The target is a ribbon-helix-helix CopG domain-containing protein from the Rhizobium/Agrobacterium group.

Target sequence: MTKGAIVKFRISDVDKVRLEHFADEAGKSVSAIIRCAINETMRGRVAGQQRREGIAKLRRSTNLMLEAFAGKPIDVPRLKEVAAQVRKDAARVLT

Starting minibinder: HESEEEREEAERRKRLLPIFDRAIDELIRELDEAQKEGSSSRKALERAKRAFERFKRAIRAILEVLEREED

Folding the sequences together gives this model.
């Protein structure tokens, strides 16, 4: 995979000075600071998406529990299967 | 490193998991006992219903904690 693309954008003069000062204090180039911030932002977006997906899965498996318990007759083996899934889904979002 | 708020939320989530696991364990146990006693037992069915209500409260508590972070 080829690397070396350039991204350009405009910032205020005040922000440029602040960024240069921060980079100097950190002992890094401005480019290194920006690359780190981009990576952290993209990690946060992926983590947020994964969290939202986990919550949605827990909601779906919980709804299956509600439906299975309302059944006539109650299908105990089915409830156990779904309960095991709900346990997994809950652990995934809580840990 | 984490902020104070992130740490406190993670600890809250960790405490919810064993409560939820216990609620599911109780529901499964009551369902097994109802199956052994014959599904026509009124007392066994009422125990299973109460365990299911506890499960519903536990899952609602989990979802409320998780969704508070999305708002």
């Amino acid at each position: 995979m080829t690397k070396g693309a350039i991204v350009k954008f405009r910032i205020s003069d005040v922000d440029k000075v602040r960024l240069e000062h921060f980079a100097d204090e950190a002992g890094k180039s401005v480019s290194a600071i920006i690359r780190c911030a981009i990576n952290e932002t993209m990690r946060g977006r992926v983590a947020g998406q994964q969290r939202r997906e986990g919550i949605a899965k827990l909601r779906r498996s919980t709804n299956l529990m509600l439906e299975a318990f309302a059944g006539k007759p109650i299908d105990v083996p089915r409830l156990k299967e779904v309960a095991a899934q709900v346990r997994k889904d809950a652990a995934r979002v809580l840990t | 490193h984490e902020s104070e708020e992130e740490r406190e939320e993670a600890e809250r989530r960790k405490r919810l998991l064993p409560i939820f696991d216990r609620a599911i364990d109780e529901l499964i146990r009551e369902l097994d006992e109802a199956q052994k006693e014959g599904s026509s037992s009124r007392k066994a069915l009422e125990r299973a219903k109460r365990a299911f209500e506890r499960f519903k409260r536990a899952i609602r508590a989990i979802l409320e904690v998780l969704e508070r972070e999305e708002d």

All structures and binding outcomes here come from computation, not measurement.

## Design 1: Ile59 to Val

Ile59, in the binder's second helix, rests against the target's Leu58 and Thr62. Does changing it to Val loosen the hold?

No, the predicted hold becomes firmer, and the change carries forward. Val59 keeps only the Thr62 contact, and the binder's Leu66 loses a backbone hydrogen bond with the target's Arg51. These losses do not explain the gain.

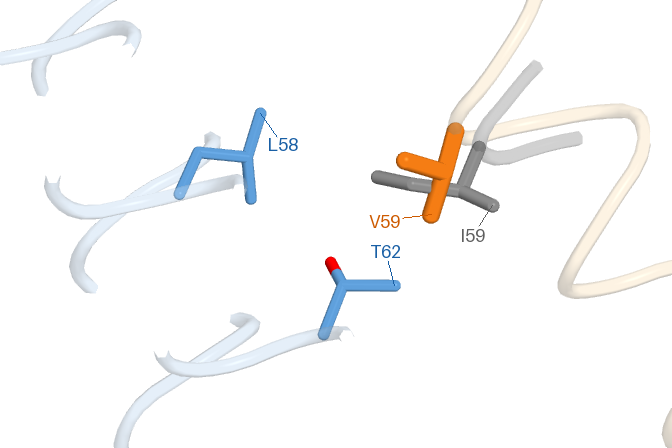
Ile59 to Val near Leu58 and Thr62, with the old side chain gray, the new one orange and target residues blue. Here and below, any dashes link polar atoms that lie close in one sampled model; some don't hold up in repeat predictions, and the text doesn't count them.

## Design 2: Phe52 to Val

The binder's Phe52, also in the second helix, spans the target's Met65, Leu66 and Phe69. What does changing it to Val do?

It greatly impairs predicted binding, so Phe stays. Of those partners, Val52 reaches only Phe69. The binder's Leu27 now meets Met65, but that apparently cannot replace a broad ring covering this hydrophobic patch.

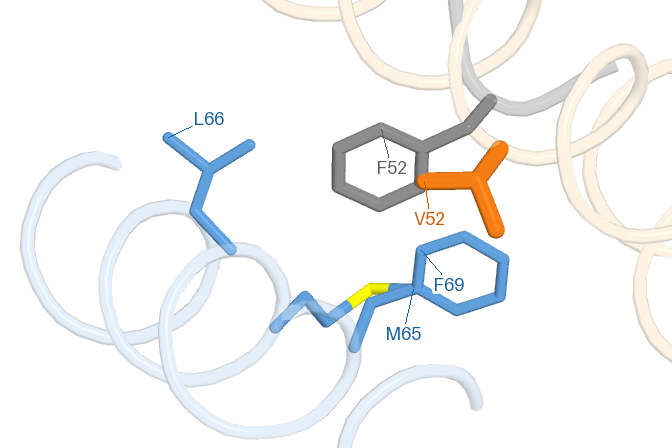
Phe52 to Val, with the target's Met65, Leu66 and Phe69.

## Design 3: Ala34 to Tyr

Ala34, in the binder's first helix, makes no lasting target contact. Briefly, how does Ala34 to Tyr affect binding?

It improves predicted binding, giving a new best design so far. Tyr34 reaches Ile74 in a target loop, and the backbone hydrogen bond to Arg51 returns. The ring probably buries hydrophobic surface beyond alanine's reach.

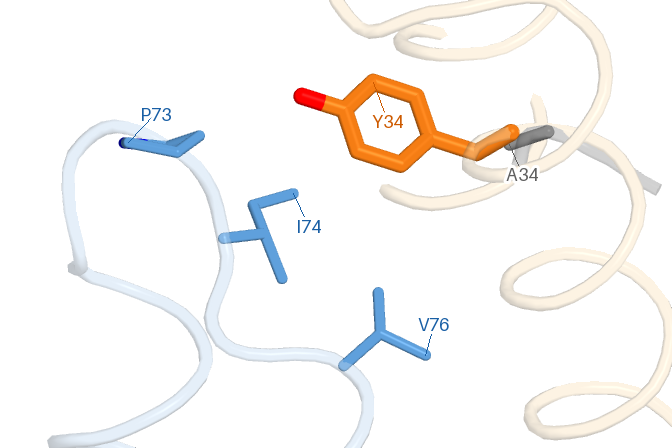
Ala34 to Tyr, with the target's Pro73, Ile74 and Val76.

## Design 4: Leu31 to Gln

The binder's Leu31, in the first helix, nestles against the target's Val76 and Leu79. Should Leu31 to Gln be a priority when choosing binders to make?

No, predicted binding falls sharply, and Leu stays. The binder cannot be placed reliably on the target, so its new contacts are unknown. A polar amide likely suits these oily neighbors poorly.

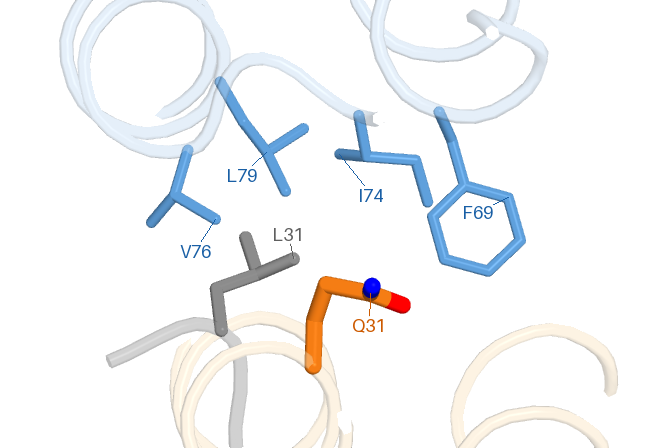
Leu31 to Gln, with the target's Phe69, Ile74, Val76 and Leu79.

## Design 5: Glu70 to Asp

Glu70, near the binder's C-terminus, only grazes the target's Arg51 and Arg52 in the best design so far. If we change it to Asp, do we lose affinity?

No, predicted affinity is about the same, and the change is set aside. Asp70 forms a salt bridge with Arg51, but water may compete for these charges, leaving little net benefit.

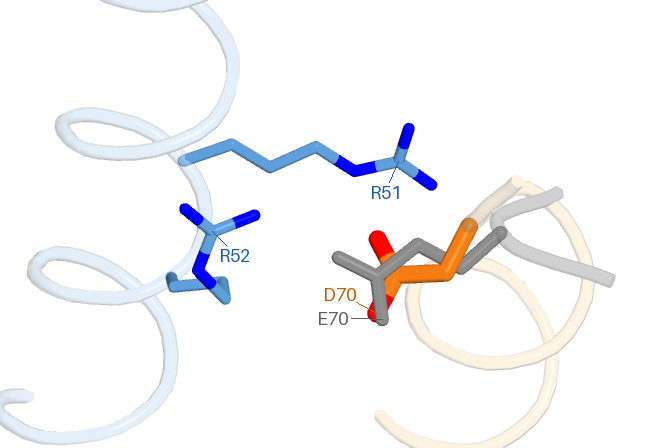
Glu70 to Asp, with the target's Arg51 and Arg52.

## Design 6: Ile28 to Glu and Arg68 to Ala

The binder's Ile28, in the first helix, brushes the target's Lys80, Ala83 and Arg87, while its Arg68 has no regular partner. Do Ile28 to Glu and Arg68 to Ala together reduce the hold?

No, the modelled hold is essentially unaffected, and neither is kept. Glu28 forms a salt bridge with Arg87, and Ala68 stays out of contact. The binder's Asp21 and Asp25 already pair with Arg87, so another acid may add little.

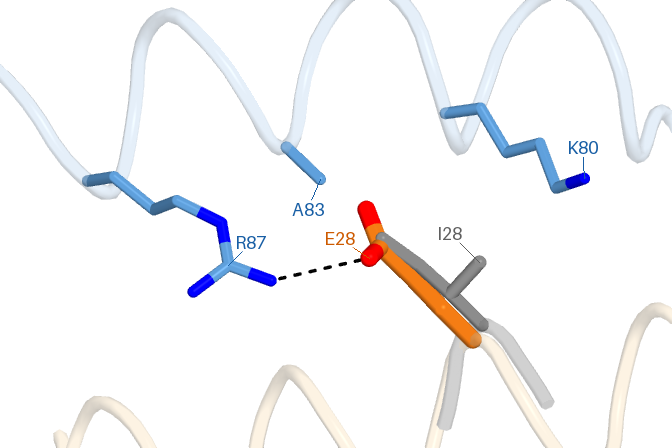
Ile28 to Glu, with the target's Lys80, Ala83 and Arg87.

## Design 7: Ala48 to Leu and Glu70 to Leu

In the binder's second helix, Ala48 scarcely reaches the target's Phe69, and Glu70 skims its Arg51 and Arg52. What happens when both become Leu?

Predicted binding is enhanced, and both changes join the best design so far. Leu48 sits against Phe69, and Leu70 lies along the two arginines. The binder's Tyr34 shifts from the target's Ile74 to Val76, and the backbone hydrogen bond to Arg51 disappears. Extra nonpolar contact, perhaps including the arginines' carbon stems, plausibly helps, but neither change can be credited separately.

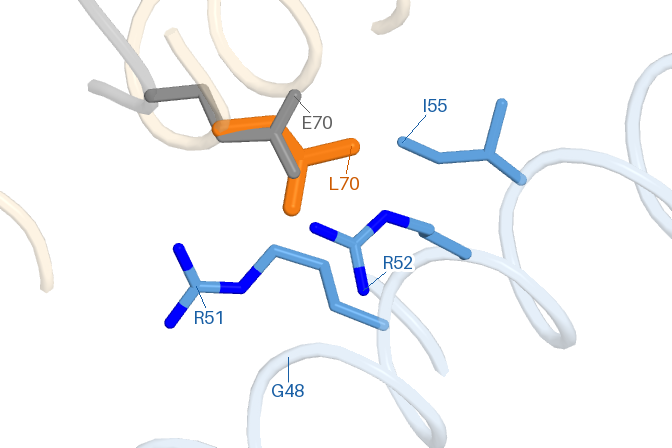
Glu70 to Leu, with the target's Gly48, Arg51, Arg52 and Ile55.

## Design 8: Phe52 to Val

With Leu48 now nearby, the binder's Phe52 still covers the target's Met65, Leu66 and Phe69. How does Phe52 to Val fare in this setting?

It impairs predicted binding and is dropped. Val52 again retains only Phe69, and the binder's first helix loses contacts with the target's Lys80 and Ala83. The drop is smaller than before, possibly because Leu48 supplies some cover.

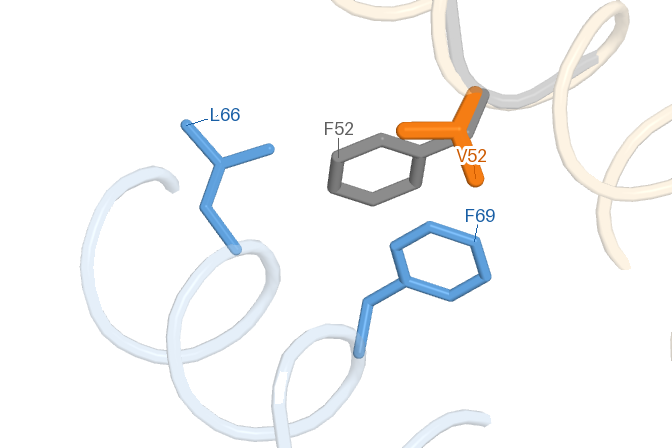
Phe52 to Val, with the old binder overlaid on the new pose and the target's Leu66 and Phe69 drawn.

## Design 9: Arg13 to Glu

Arg13, in the binder's first helix, leans on the target's Leu94 and lies near the similarly charged Arg51. Does Arg13 to Glu deserve priority?

No, binding is predicted to fall, so Arg stays. Glu13 gains a salt bridge with Arg51 but loses Leu94. The contact made by arginine's long side chain may be worth more than correcting the charge.

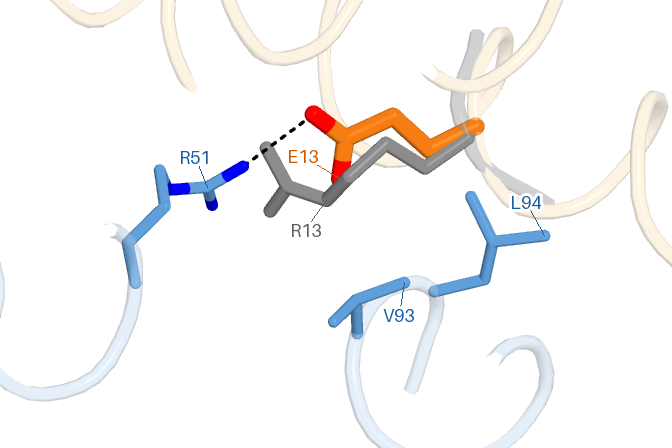
Arg13 to Glu, with the target's Arg51, Val93 and Leu94.

## Design 10: Leu31 to Tyr

The binder's Leu31 now touches the target's Val76, Leu79 and Lys80. If we change it to Tyr, do we lose affinity?

Yes, predicted affinity falls steeply, and the change is discarded. Tyr31 keeps only Val76, while the binder's Ile28 and Gln35 lose their target contacts. Taken with the Gln result, this suggests the site needs both leucine's nonpolar character and its compact shape.

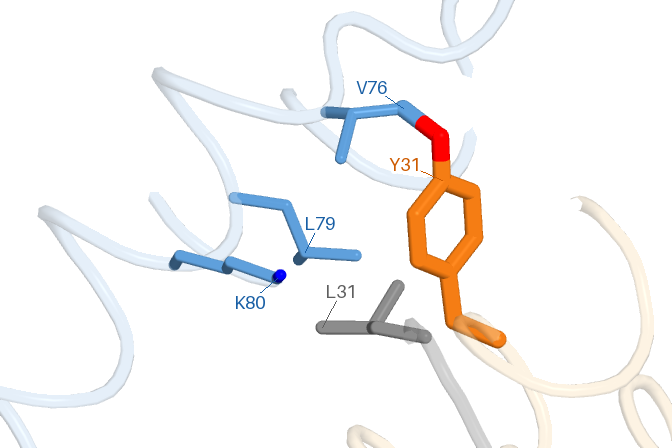
Leu31 to Tyr, with the target's Val76, Leu79 and Lys80.

## Design 11: Leu63 to Ile

Leu63, in the binder's second helix, lies against the target's Leu58 and Arg59. Does Leu63 to Ile weaken the grip?

No, the computed grip is much the same, and Leu is retained. Ile63 contacts only Arg59, but the binder's Val59 picks up Leu58, which may compensate.

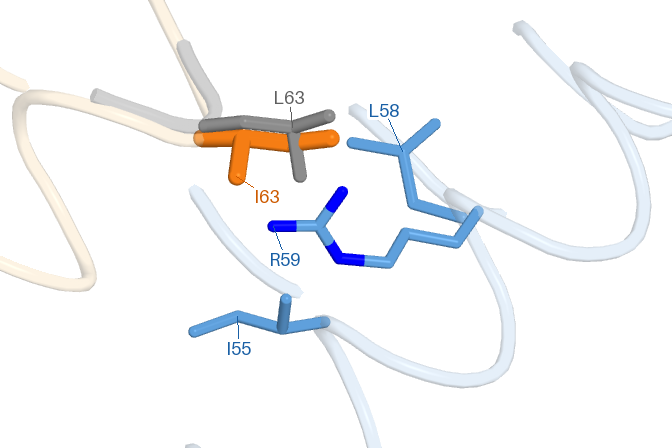
Leu63 to Ile, with the target's Ile55, Leu58 and Arg59.

## Design 12: Lys49 to Leu and Leu63 to Tyr

Along the binder's second helix, Lys49 touches the target's Phe69, and Leu63 meets its Leu58 and Arg59. What do Lys49 to Leu and Leu63 to Tyr do together?

They impair predicted binding, and neither carries forward. Leu49 keeps Phe69. Tyr63 rests on Arg59 and hydrogen bonds to Thr62 and the backbone of Leu58 and Arg59. However, the binder's Phe52 loses the target's Met65. Disturbed packing may outweigh the new bonds, though either change could be responsible.

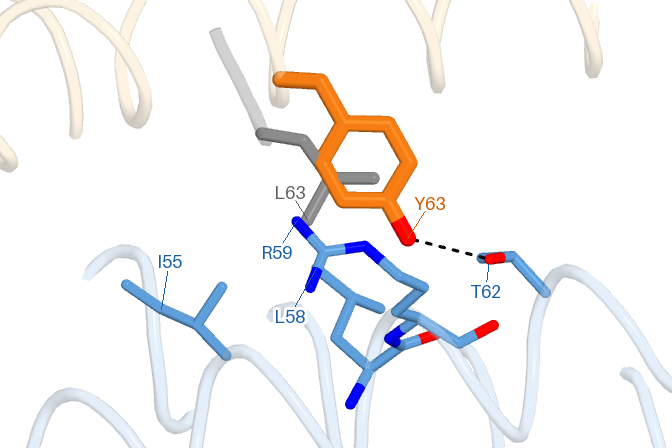
Leu63 to Tyr, with the target's Ile55, Leu58, Arg59 and Thr62.

## Design 13: Leu66 to Ile and Glu67 to Gln

Late in the binder's second helix, Leu66 contacts the target's Ile55 and Val93, and Glu67 forms a salt bridge with its Arg59. In short, what comes of Leu66 to Ile with Glu67 to Gln?

Predicted binding hardly moves, and both are left behind. Ile66 keeps both partners and adds Arg51, while Gln67 loses the salt bridge and just brushes Ile55. That bridge appears dispensable, at least in this combination.

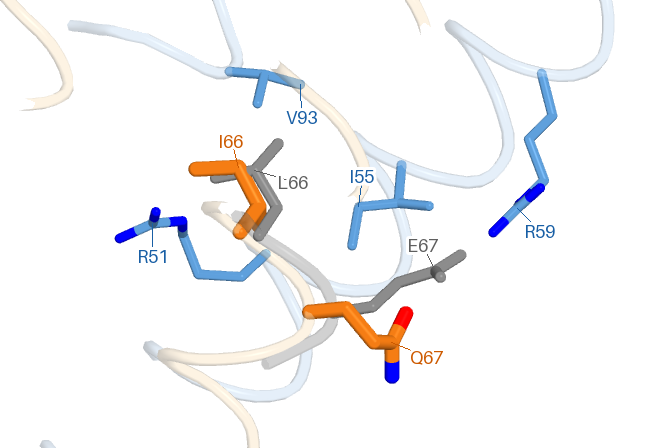
Leu66 to Ile and Glu67 to Gln, with the target's Arg51, Ile55, Arg59 and Val93.

## Design 14: Leu66 to Ile

The binder's Leu66 sits against the target's Ile55 and Val93. Is Leu66 to Ile worth prioritizing on its own?

Not particularly, since expected binding is about unchanged, and Leu stays. Ile66 again touches Arg51, Ile55 and Val93, so either hydrophobic shape seems to fit. It is therefore unlikely that Ile66 masked a cost from Gln67 in the previous design.

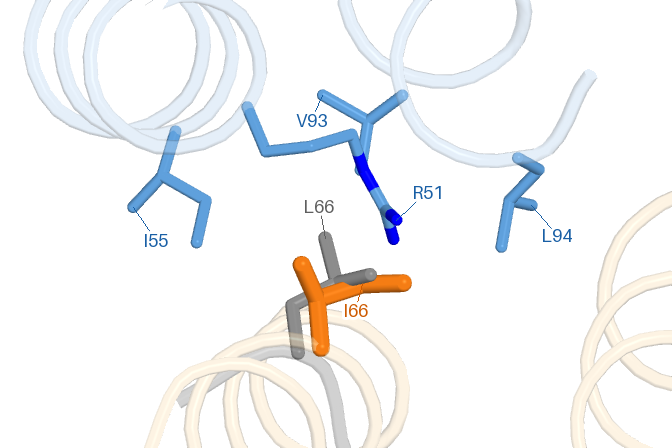
Leu66 to Ile, with the target's Arg51, Ile55, Val93 and Leu94.

## Design 15: Asp32 to Ser

Asp32, in the binder's first helix, forms a salt bridge with the target's Lys80. Do we lose affinity by changing it to Ser?

No, modelled affinity is roughly maintained, though the change is not adopted. Ser32 hydrogen bonds to Lys80, suggesting that a neutral polar partner is enough.

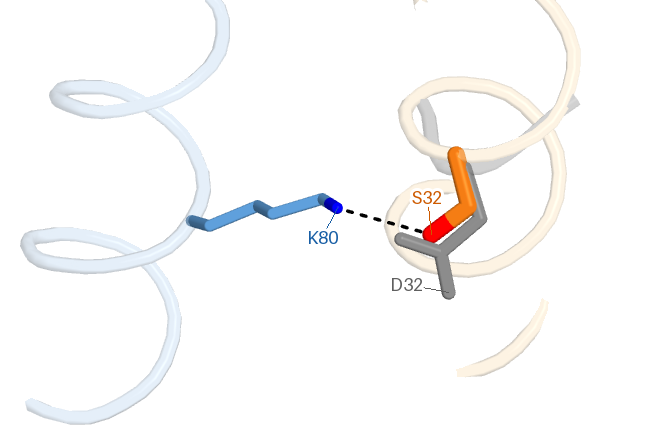
Asp32 to Ser, with the target's Lys80.

## Design 16: Ile28 to Ser

The binder's Ile28 now rests on the target's Ala83. Does Ile28 to Ser reduce the hold?

No, the predicted hold is nearly the same, and Ile stays. Ser28 only grazes the target's Arg87, while the binder's Ile24 takes over Ala83. As the earlier Glu also suggests, this position seems tolerant.

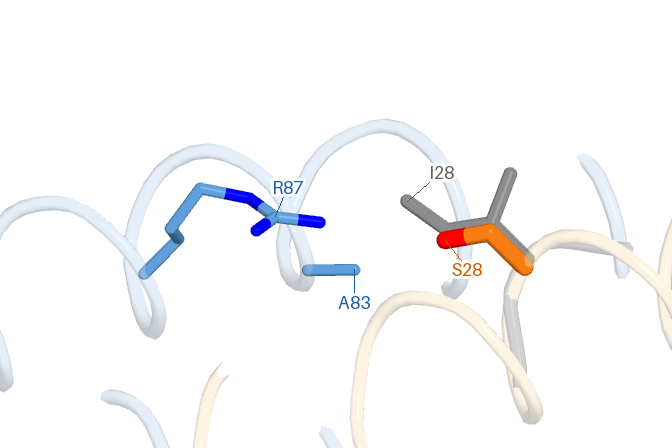
Ile28 to Ser, with the target's Ala83 and Arg87.

## What this target wants

The best overall is design 7, carrying Ala34 to Tyr, Ala48 to Leu, Ile59 to Val and Glu70 to Leu. Its interface is confidently modelled, and its predicted binding is far better than the starting binder's.

Final sequence: HESEEEREEAERRKRLLPIFDRAIDELIRELDEYQKEGSSSRKALERLKRAFERFKRAVRAILEVLERELD

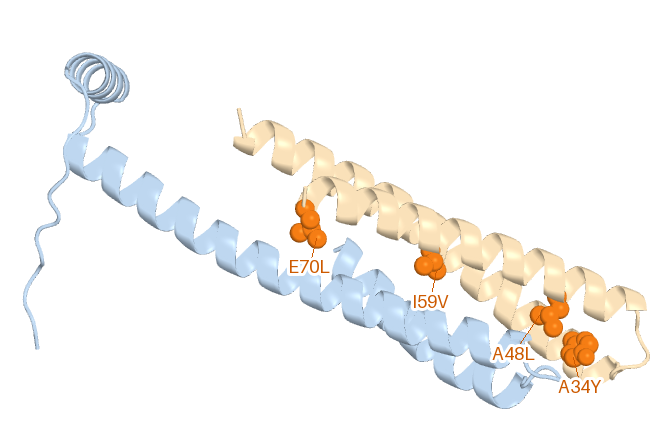
The final complex, with the target pale blue, the binder pale orange and side chains that differ from the start as orange spheres.

The predictions favor close nonpolar contact along both binder helices. The clearest anchors are Leu31, against the target's Val76 and Leu79, and Phe52, across its Met65, Leu66 and Phe69. They also favor extending that coverage with Tyr34 and the Leu48 and Leu70 pair, using Val at 59, and keeping Arg13 against the target's Leu94.

Binder positions 63 and 66 accept Leu or Ile, and 28 and 32 accept Ser. The binder's Leu17, Phe20 and Phe55 make further hydrophobic contacts, and its Asp21 and Asp25 pair with the target's Arg87, but their importance is untested.

The predictions argue against polar or bulky replacements at binder position 31, shrinking the ring at 52, and combining Leu49 with Tyr63. They also discourage trading packing for charge pairing, since none of the designs that introduce an acid to form a salt bridge improves predicted binding.